A phenylalanine on a loop of the target, an EVE domain-containing protein from Bullifex (possibly a single domain of it), lay among several hydrophobic side chains of an 85-residue minibinder. Every structure and binding outcome here was computed, and nothing was measured.

Target sequence: MDREAIEFIKEKESQIGAKIGWRTFSTWFGSNNGILREYGVFLCAFDDSLYFEDFERLPTFLGYPIQRKKKVEYVRYDRTIKASDIKAITLVRKRDAEKAIREKALNPLPKANKLISLFAKTVTQVELSSGELLYFELISIKEFEKIVKELKNGSI

Starting binder: MRRRLRRAFIFLRVAEQEAKESGGDDRRVRRQLRAFARAFLRSFSPHLSPSERFFLRFFPFESFDLGEAFREVRRLLREVDRRLR

Here is the predicted structure of the unmutated complex.
């Protein structure tokens, strides 16, 4: 029994006011806003929403580790997305997603065809009603689609 | 001396607790552990040795003994944490 894990989940559920019904780990690559990221995240579902937060990151400069003389407070990235705001979920080529992020693409990418999906790296494109496009590396798009459907139906 | 990887240890334990609660769907548990390993690699890559990065990327979570897989990942986290302290 791991007291720290139990306490973390209890504290998170208290903060959000709902039970966490599904959780996973992922890589968050960013949105169509010009900034490509590679953040490892804890991703979970509760009530009618998805929530994700990054793993704690250590400081770097130009990709090299640095050591700060004074402790600088780490600012965790986190975000909540209502399932009702999710318009579409699509498996797309990773290289196309990286380009779409950098170029601030206005339109969603098309679904990667079956042959491309077998041989090329892919990521999950999440299109919001706002027009924002989010990109994740998920272990199963089918599982994610099921969870989003359940969140929309209030079944979580 | 405080752990530098506190949240990563907590998340690994959350994955391990979910494995106990799922009632033995080993395939999903193994996928979650691989997902954790990839997420950790992405967040901490600049602080990892080449062998640690290789392990996190290519370790055969799907076929290795599950208990041993969790122990190997935890051992890696401990080594990295010790080095960062």
């Amino acid at each position: 029994m791991d007291r720290e894990a139990i306490e973390f989940i209890k504290e998170k559920e208290s903060q959000i006011g709902a039970k966490i019904g599904w959780r996973t780990f992922s890589t968050w690559f960013g949105s169509n806003n010009g900034i490509l990221r590679e953040y490892g995240v804890f991703l979970c579902a509760f009530d009618d929403s998805l929530y994700f937060e990054d793993f704690e990151r250590l400081p770097t400069f130009l990709g090299y580790p640095i050591q700060r003389k004074k402790k600088v407070e780490y600012v965790r990235y986190d975000r909540t997305i209502k399932a009702s705001d999710i318009k579409a979920i699509t498996l797309v080529r990773k290289r196309d997603a990286e380009k779409a992020i950098r170029e601030k693409a206005l339109n969603p990418l098309p679904k990667a065809n079956k042959l491309i999906s077998l041989f090329a790296k892919t990521v999950t494109q999440v299109e919001l009603s706002s027009g924002e496009l989010l990109y994740f590396e998920l272990i199963s798009i089918k599982e994610f689609e099921k969870i989003v459907k359940e969140l929309k139906n209030g079944s979580i | 001396m405080r752990r530098r990887l506190r949240r990563a240890f907590i998340f690994l334990r959350v994955a391990e607790q979910e494995a106990k609660e799922s009632g033995g769907d080993d395939r999903r548990v193994r996928r979650q552990l691989r997902a954790f390993a990839r997420a950790f690699l992405r967040s901490f890559s600049p602080h990892l040795s080449p062998s640690e990065r290789f392990f996190l990327r290519f370790f055969p979570f799907e076929s290795f003994d599950l208990g041993e897989a969790f122990r190997e990942v935890r051992r890696l986290l401990r080594e990295v944490d010790r080095r960062l302290r």

The binder's first two helices covered the target's Phe8, Phe25 and Phe55, with salt bridges around the edge. Each step mutated the working design, the best binder so far, and was compared with it.

Step 1 combined Ile10Lys, Phe40Trp and His47Met, and the predicted effect was much weaker binding. Ile10 had rested against the target's Glu4 and Phe8, Phe40 against its Phe55, and His47 against its Leu58 and Pro65. The variant could not be placed reliably. A charge beside Phe8 or extra bulk beside Phe55 may have been responsible.

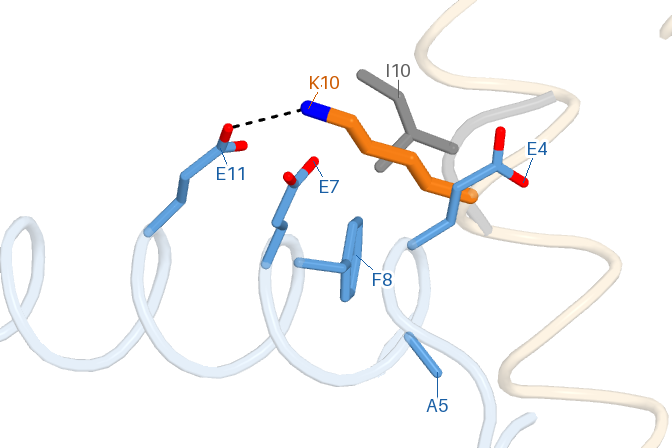
Ile10Lys near the target's Glu4 and Phe8, with the old side chain gray, the new one orange and target residues blue. Throughout, dashed lines are the polar contacts of just the one model drawn; some don't hold up in repeat predictions, and the text doesn't count them.

Step 2 made Arg4Leu, Glu18Thr and Lys20Glu, which I read as a large predicted loss for binding. Arg4 had touched the target's Leu58, Glu18 had paired with its Arg23, and Lys20 had grazed its Met1. No dependable complex emerged, though threonine could not have kept the salt bridge.

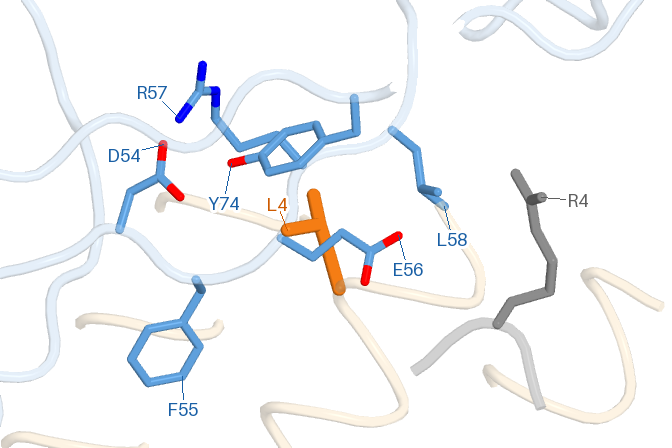
Arg4Leu, overlaid on the earlier pose, near the target's Glu56 and Leu58.

Introduced in step 3, Arg42His was a predicted improvement. Arginine had formed salt bridges with the target's Glu38 and Glu137, but sat near its positive Lys94. Histidine hydrogen-bonded to the target's Thr27 and Glu137 and stayed against Glu38, so a shorter, mostly neutral side chain perhaps kept polar contact without the repulsion. The binder's Lys20 also gained a salt bridge to the target's Asp2. His42 entered the working design.

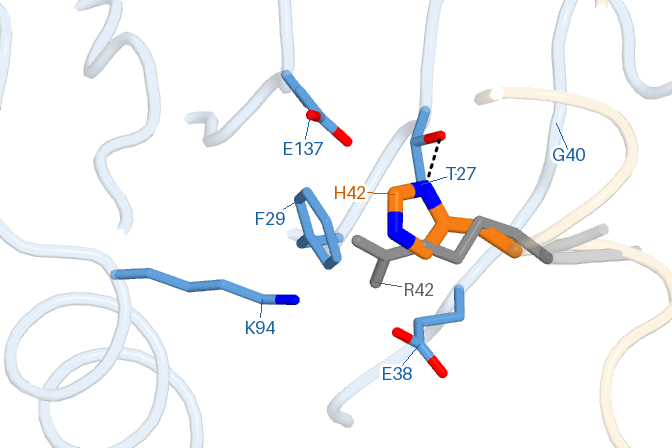
Arg42His among the target's Thr27, Glu38, Lys94 and Glu137.

In step 4, the computed effect of Met1Gly, Gln17Tyr and Pro46Ala, judged against the working design, was a large reduction in binding. The binder's Met1 had made no lasting contact, Gln17 had met the target's Asp2, and Pro46 its Thr60. With no trustworthy pose for the variant, these contacts did not explain the drop.

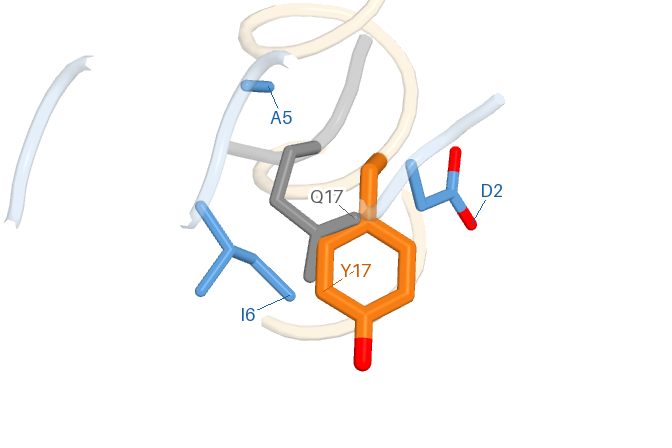
Gln17Tyr, overlaid on the earlier pose, beside the target's Asp2, Ala5 and Ile6.

The step 5 variant, Arg7Asn with Phe36Trp and Arg38Ala, was predicted to be strongly affinity-lowering. Asn7 kept contact with the target's Glu56 but gave up arginine's salt bridge to Glu53. Ala38 lost the bridge to the target's Glu137, and the binder's His42 lost its hydrogen bond there too. Trp36 still met the target's Phe25 and Phe55, so I suspected the missing charge pairs, without being able to clear the larger ring.

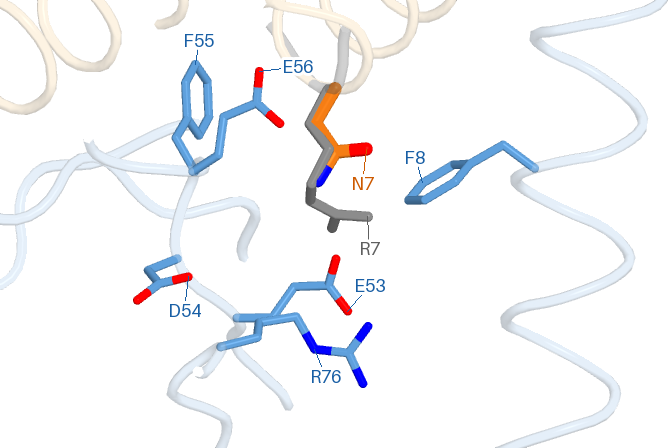
Arg7Asn near the target's Glu53, Phe55, Glu56 and Arg76.

Step 6 brought Arg13Ile, Val14Ala and Glu21Asp, whose predicted effect was far weaker binding. Arg13 had bonded to the target's Met1 backbone and Glu4, Val14 had nestled against its Ala5, Ile9 and Arg23, and Glu21 had paired with that arginine. The variant found no convincing position, possibly because the mutations removed charge, bulk and reach from one helix at once.

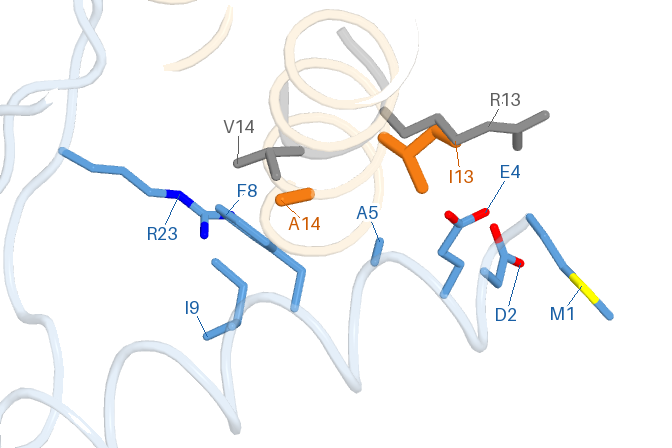
Val14Ala and Arg13Ile facing the target's Met1, Glu4, Ala5, Ile9 and Arg23.

Step 7 tried Ala39Leu alone, which I took to be a large loss for modelled binding. Alanine had fitted against the target's Gly40 and Phe55, and with leucine the complex became uncertain. The helix probably ran too close to the target here to admit a larger side chain.

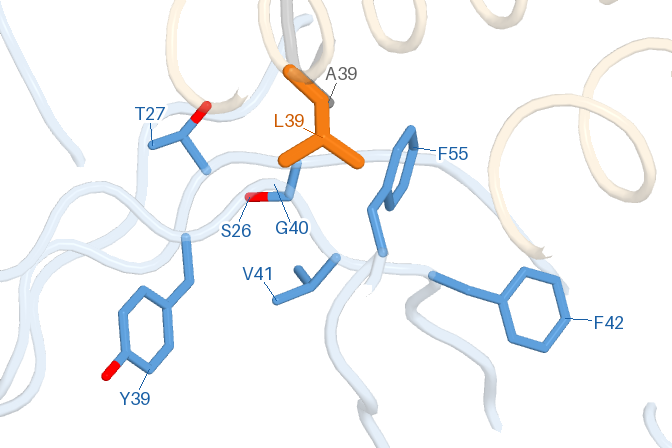
Ala39Leu, overlaid on the earlier pose, by the target's Gly40 and Phe55.

Introduced together in step 8, Arg28Lys, Arg31His and Ser43His were a major predicted setback. Both arginines had paired with the target's Glu143, Arg28 also bonding to its Arg23 backbone and Arg31 lying on its Ile139. Ser43 had hydrogen-bonded to the target's Gly40 backbone, where histidine may have been too bulky, but there was no reliable pose to check.

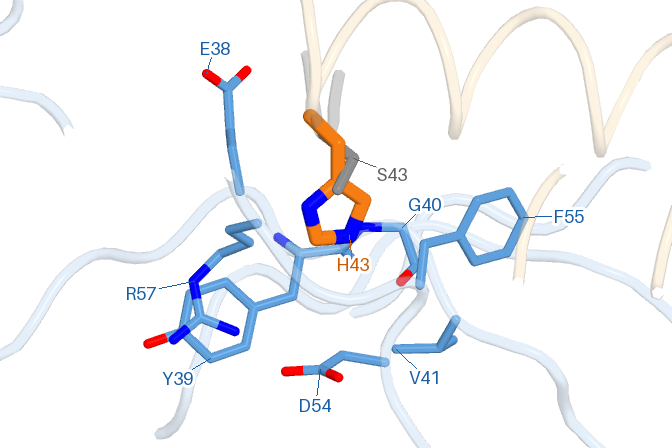
Ser43His, overlaid on the earlier pose, near the target's Tyr39, Gly40 and Phe55.

In step 9, the modelled effect of Arg28Pro on binding was a steep reduction. Proline kept neither the bond to the target's Arg23 backbone nor the salt bridge to its Glu143, and the binder's first helix lost contacts too. Proline lacks a backbone NH, so it may also have distorted the second helix.

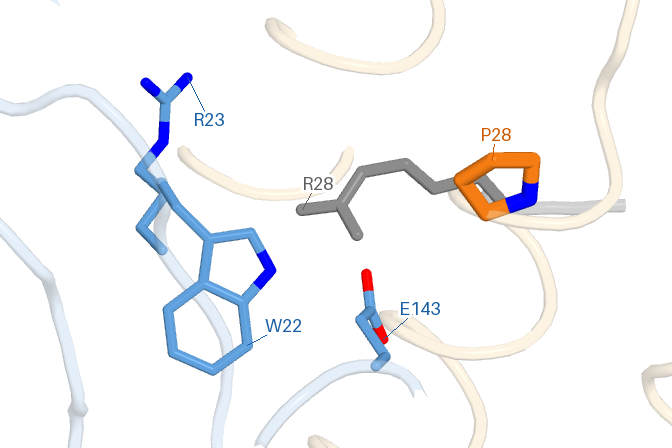
Arg28Pro near the target's Trp22, Arg23 and Glu143.

The step 10 variant, carrying Gln17Tyr, Gln32Asp and Arg78Glu, was predicted to be affinity-enhancing. Tyr17 extended glutamine's contact with the target's Asp2 across Ala5 and Ile6, a surface suited to a broad ring. Asp32 traded hydrogen bonds to the target's Arg23 backbone and Thr24 for a salt bridge with Arg23 and contact with Phe25. Position 78 stayed off the interface. The credit could not be divided, but Tyr17, also present in step 4, was evidently tolerable, as was Arg28 losing its backbone bond. All three mutations were carried forward.

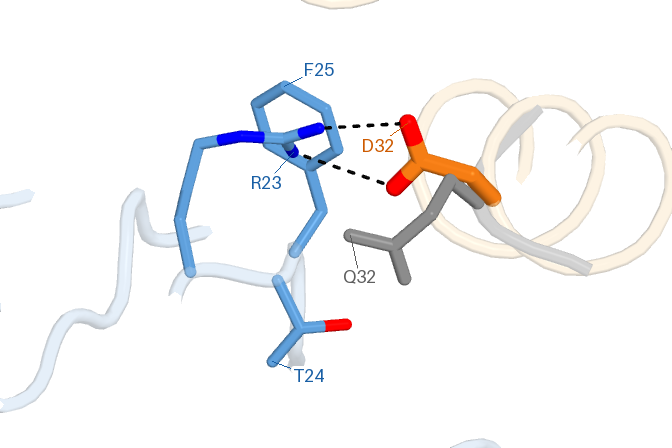
Gln32Asp beside the target's Arg23, Thr24 and Phe25.

Step 11 joined Phe11Tyr, Phe44Tyr and Arg57Glu, and the predicted effect was stronger binding. Tyr11 kept its ring among the target's Phe8, Phe25, Phe42 and Phe55 while adding hydrogen bonds to Glu53 and the Asp54 backbone. Tyr44 likewise kept its contacts and bonded to the target's Phe55 and Glu56 backbone. Both hydroxyls thus seemed to find partners without disturbing the packing. Glu57 only brushed the target's Lys121, but removed a like charge from beside it. The working design took all three.

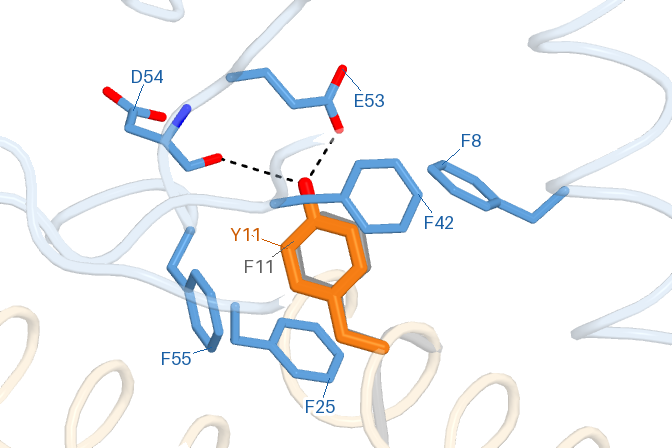
Phe11Tyr among the target's Phe8, Phe25, Phe42, Glu53, Asp54 and Phe55.

As I read step 12, Phe36Met was a predicted loss for binding. Phenylalanine had spanned the target's Phe25 and Phe55, whereas methionine reached only Phe25. The binder's Ala8 also left Phe55, and Tyr11 lost its bond to the target's Asp54 backbone. A flexible chain apparently supported this cluster less well than the phenyl ring.

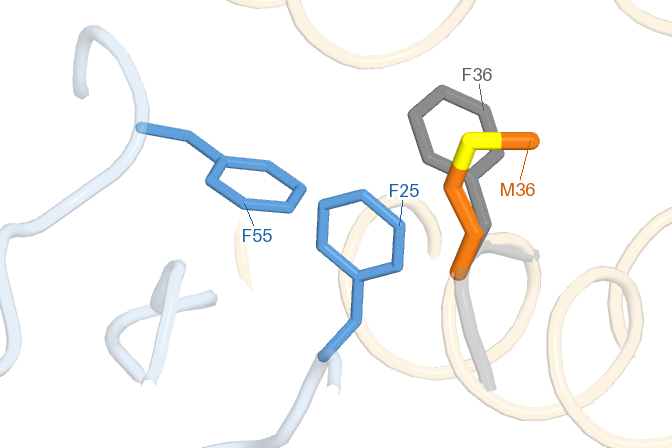
Phe36Met beside the target's Phe25 and Phe55.

Introduced in step 13, Tyr17Met, Ala39Thr and Tyr44Phe were a computed setback for binding. Met17 lost the target's Asp2, and Phe44 lost the backbone hydrogen bonds. Thr39 added contact with the target's Phe25 and a bond to its Ser26 backbone, but the binder's Asp32 came away from Arg23 and Phe25. The extra bulk at 39 may have shifted the helix, though its effect was not isolated.

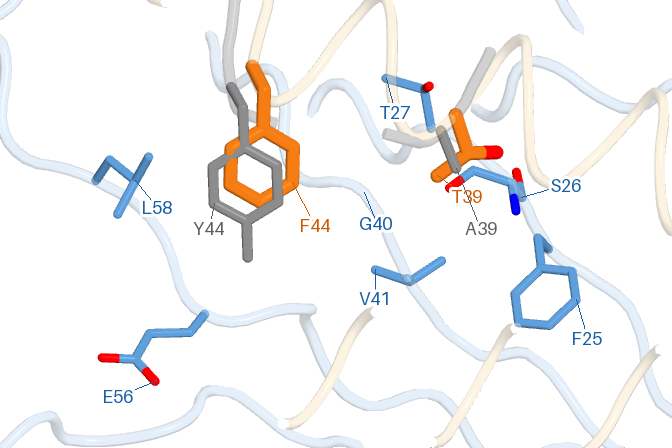
Ala39Thr and Tyr44Phe with the target's Phe25, Ser26, Gly40, Glu56 and Leu58.

In step 14, the expected effect of Arg34Val, Phe36Tyr and Tyr44Arg, against the working design, was reduced binding. Val34 hardly reached the target's Ile139, which arginine had lain against. Tyr36 kept the target's Phe25 and Phe55 but found no hydrogen bond there. Arg44 retained the target's Glu56 and Leu58 while letting go of Phe55. Any of these could have contributed.

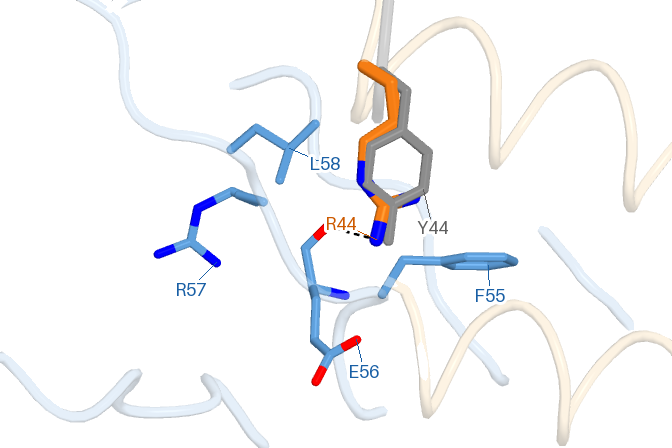
Tyr44Arg along the target's Phe55, Glu56, Arg57 and Leu58.

The step 15 variant, Arg13Gly with Arg28Asn and Ala39Leu, was predicted to be sharply affinity-lowering. Gly13 lost the salt bridge to the target's Glu4, while Asn28, like the arginine by then, only skimmed its Glu143. Leu39 added contact with the target's Phe25 and Tyr39, yet the binder's Tyr17 slipped off Asp2 and Ala5. This fitted the crowding inferred in step 7, though glycine could also have loosened the first helix.

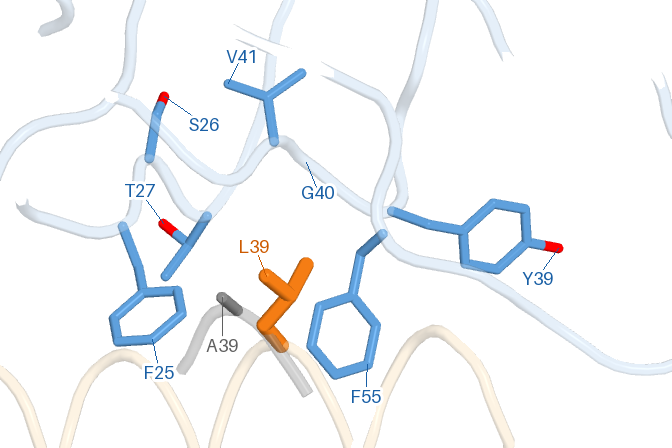
Ala39Leu against the target's Phe25, Tyr39, Gly40 and Phe55.

Step 16 tried Pro46Ile, and binding was predicted to be neither stronger nor weaker. Isoleucine leaned on the target's Thr60 as proline had, suggesting that this edge position accepted either. The binder's Arg13 lost its salt bridge to the target's Glu4 at no evident net cost. Proline stayed.

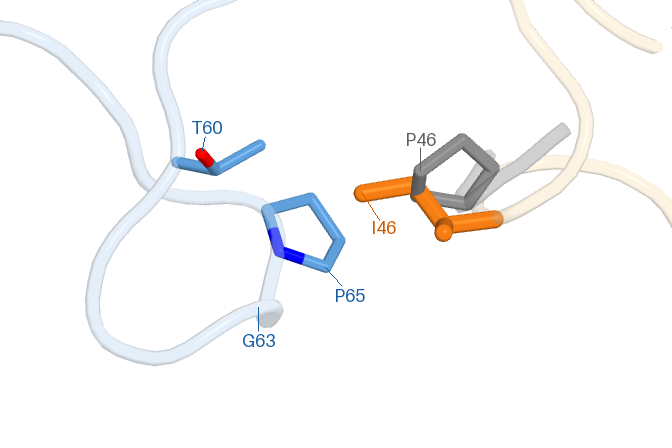
Pro46Ile near the target's Thr60, Gly63 and Pro65.

The best design came from step 11 and carried Phe11Tyr, Gln17Tyr, Gln32Asp, Arg42His, Phe44Tyr, Arg57Glu and Arg78Glu. It had a confidently modelled interface and was predicted to bind far better than the start.

Final binder: MRRRLRRAFIYLRVAEYEAKESGGDDRRVRRDLRAFARAFLHSYSPHLSPSERFFLEFFPFESFDLGEAFREVRRLLEEVDRRLR

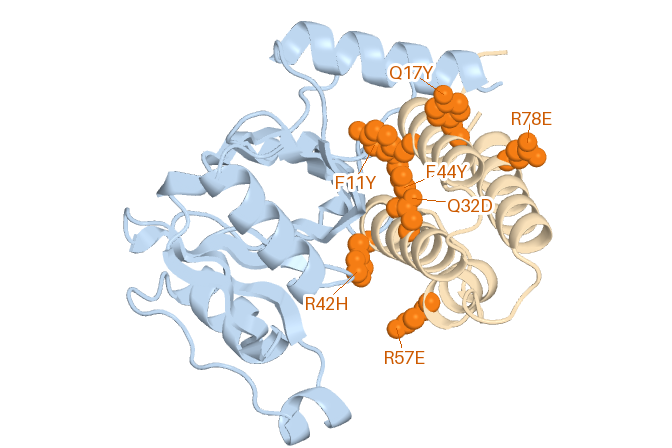
The final complex, with the target pale blue, the binder pale orange and side chains that differ from the start as orange spheres.

The predictions favored aromatic cover for the target's Phe8, Phe25 and Phe55, supplied by binder positions 11, 36, 40 and 44. Tyrosine suited 11 and 44, where a hydroxyl could reach polar partners, and 17, over the target's first helix, although each arrived with other mutations. Phenylalanine was preferred at 36. Opposite the target's Gly40, the favored residues were small: alanine at 39 and, less certainly, serine at 43.

Around that core, the predictions favored histidine at 42 and, on evidence from combined mutations, matched charges: the binder's Arg7 with the target's Glu53, Arg38 with Glu137, and Glu18 and Asp32 with Arg23. They argued against bulk at 39, methionine at 36, proline at 28 and, tentatively, positive charges near the target's Lys94 and Lys121.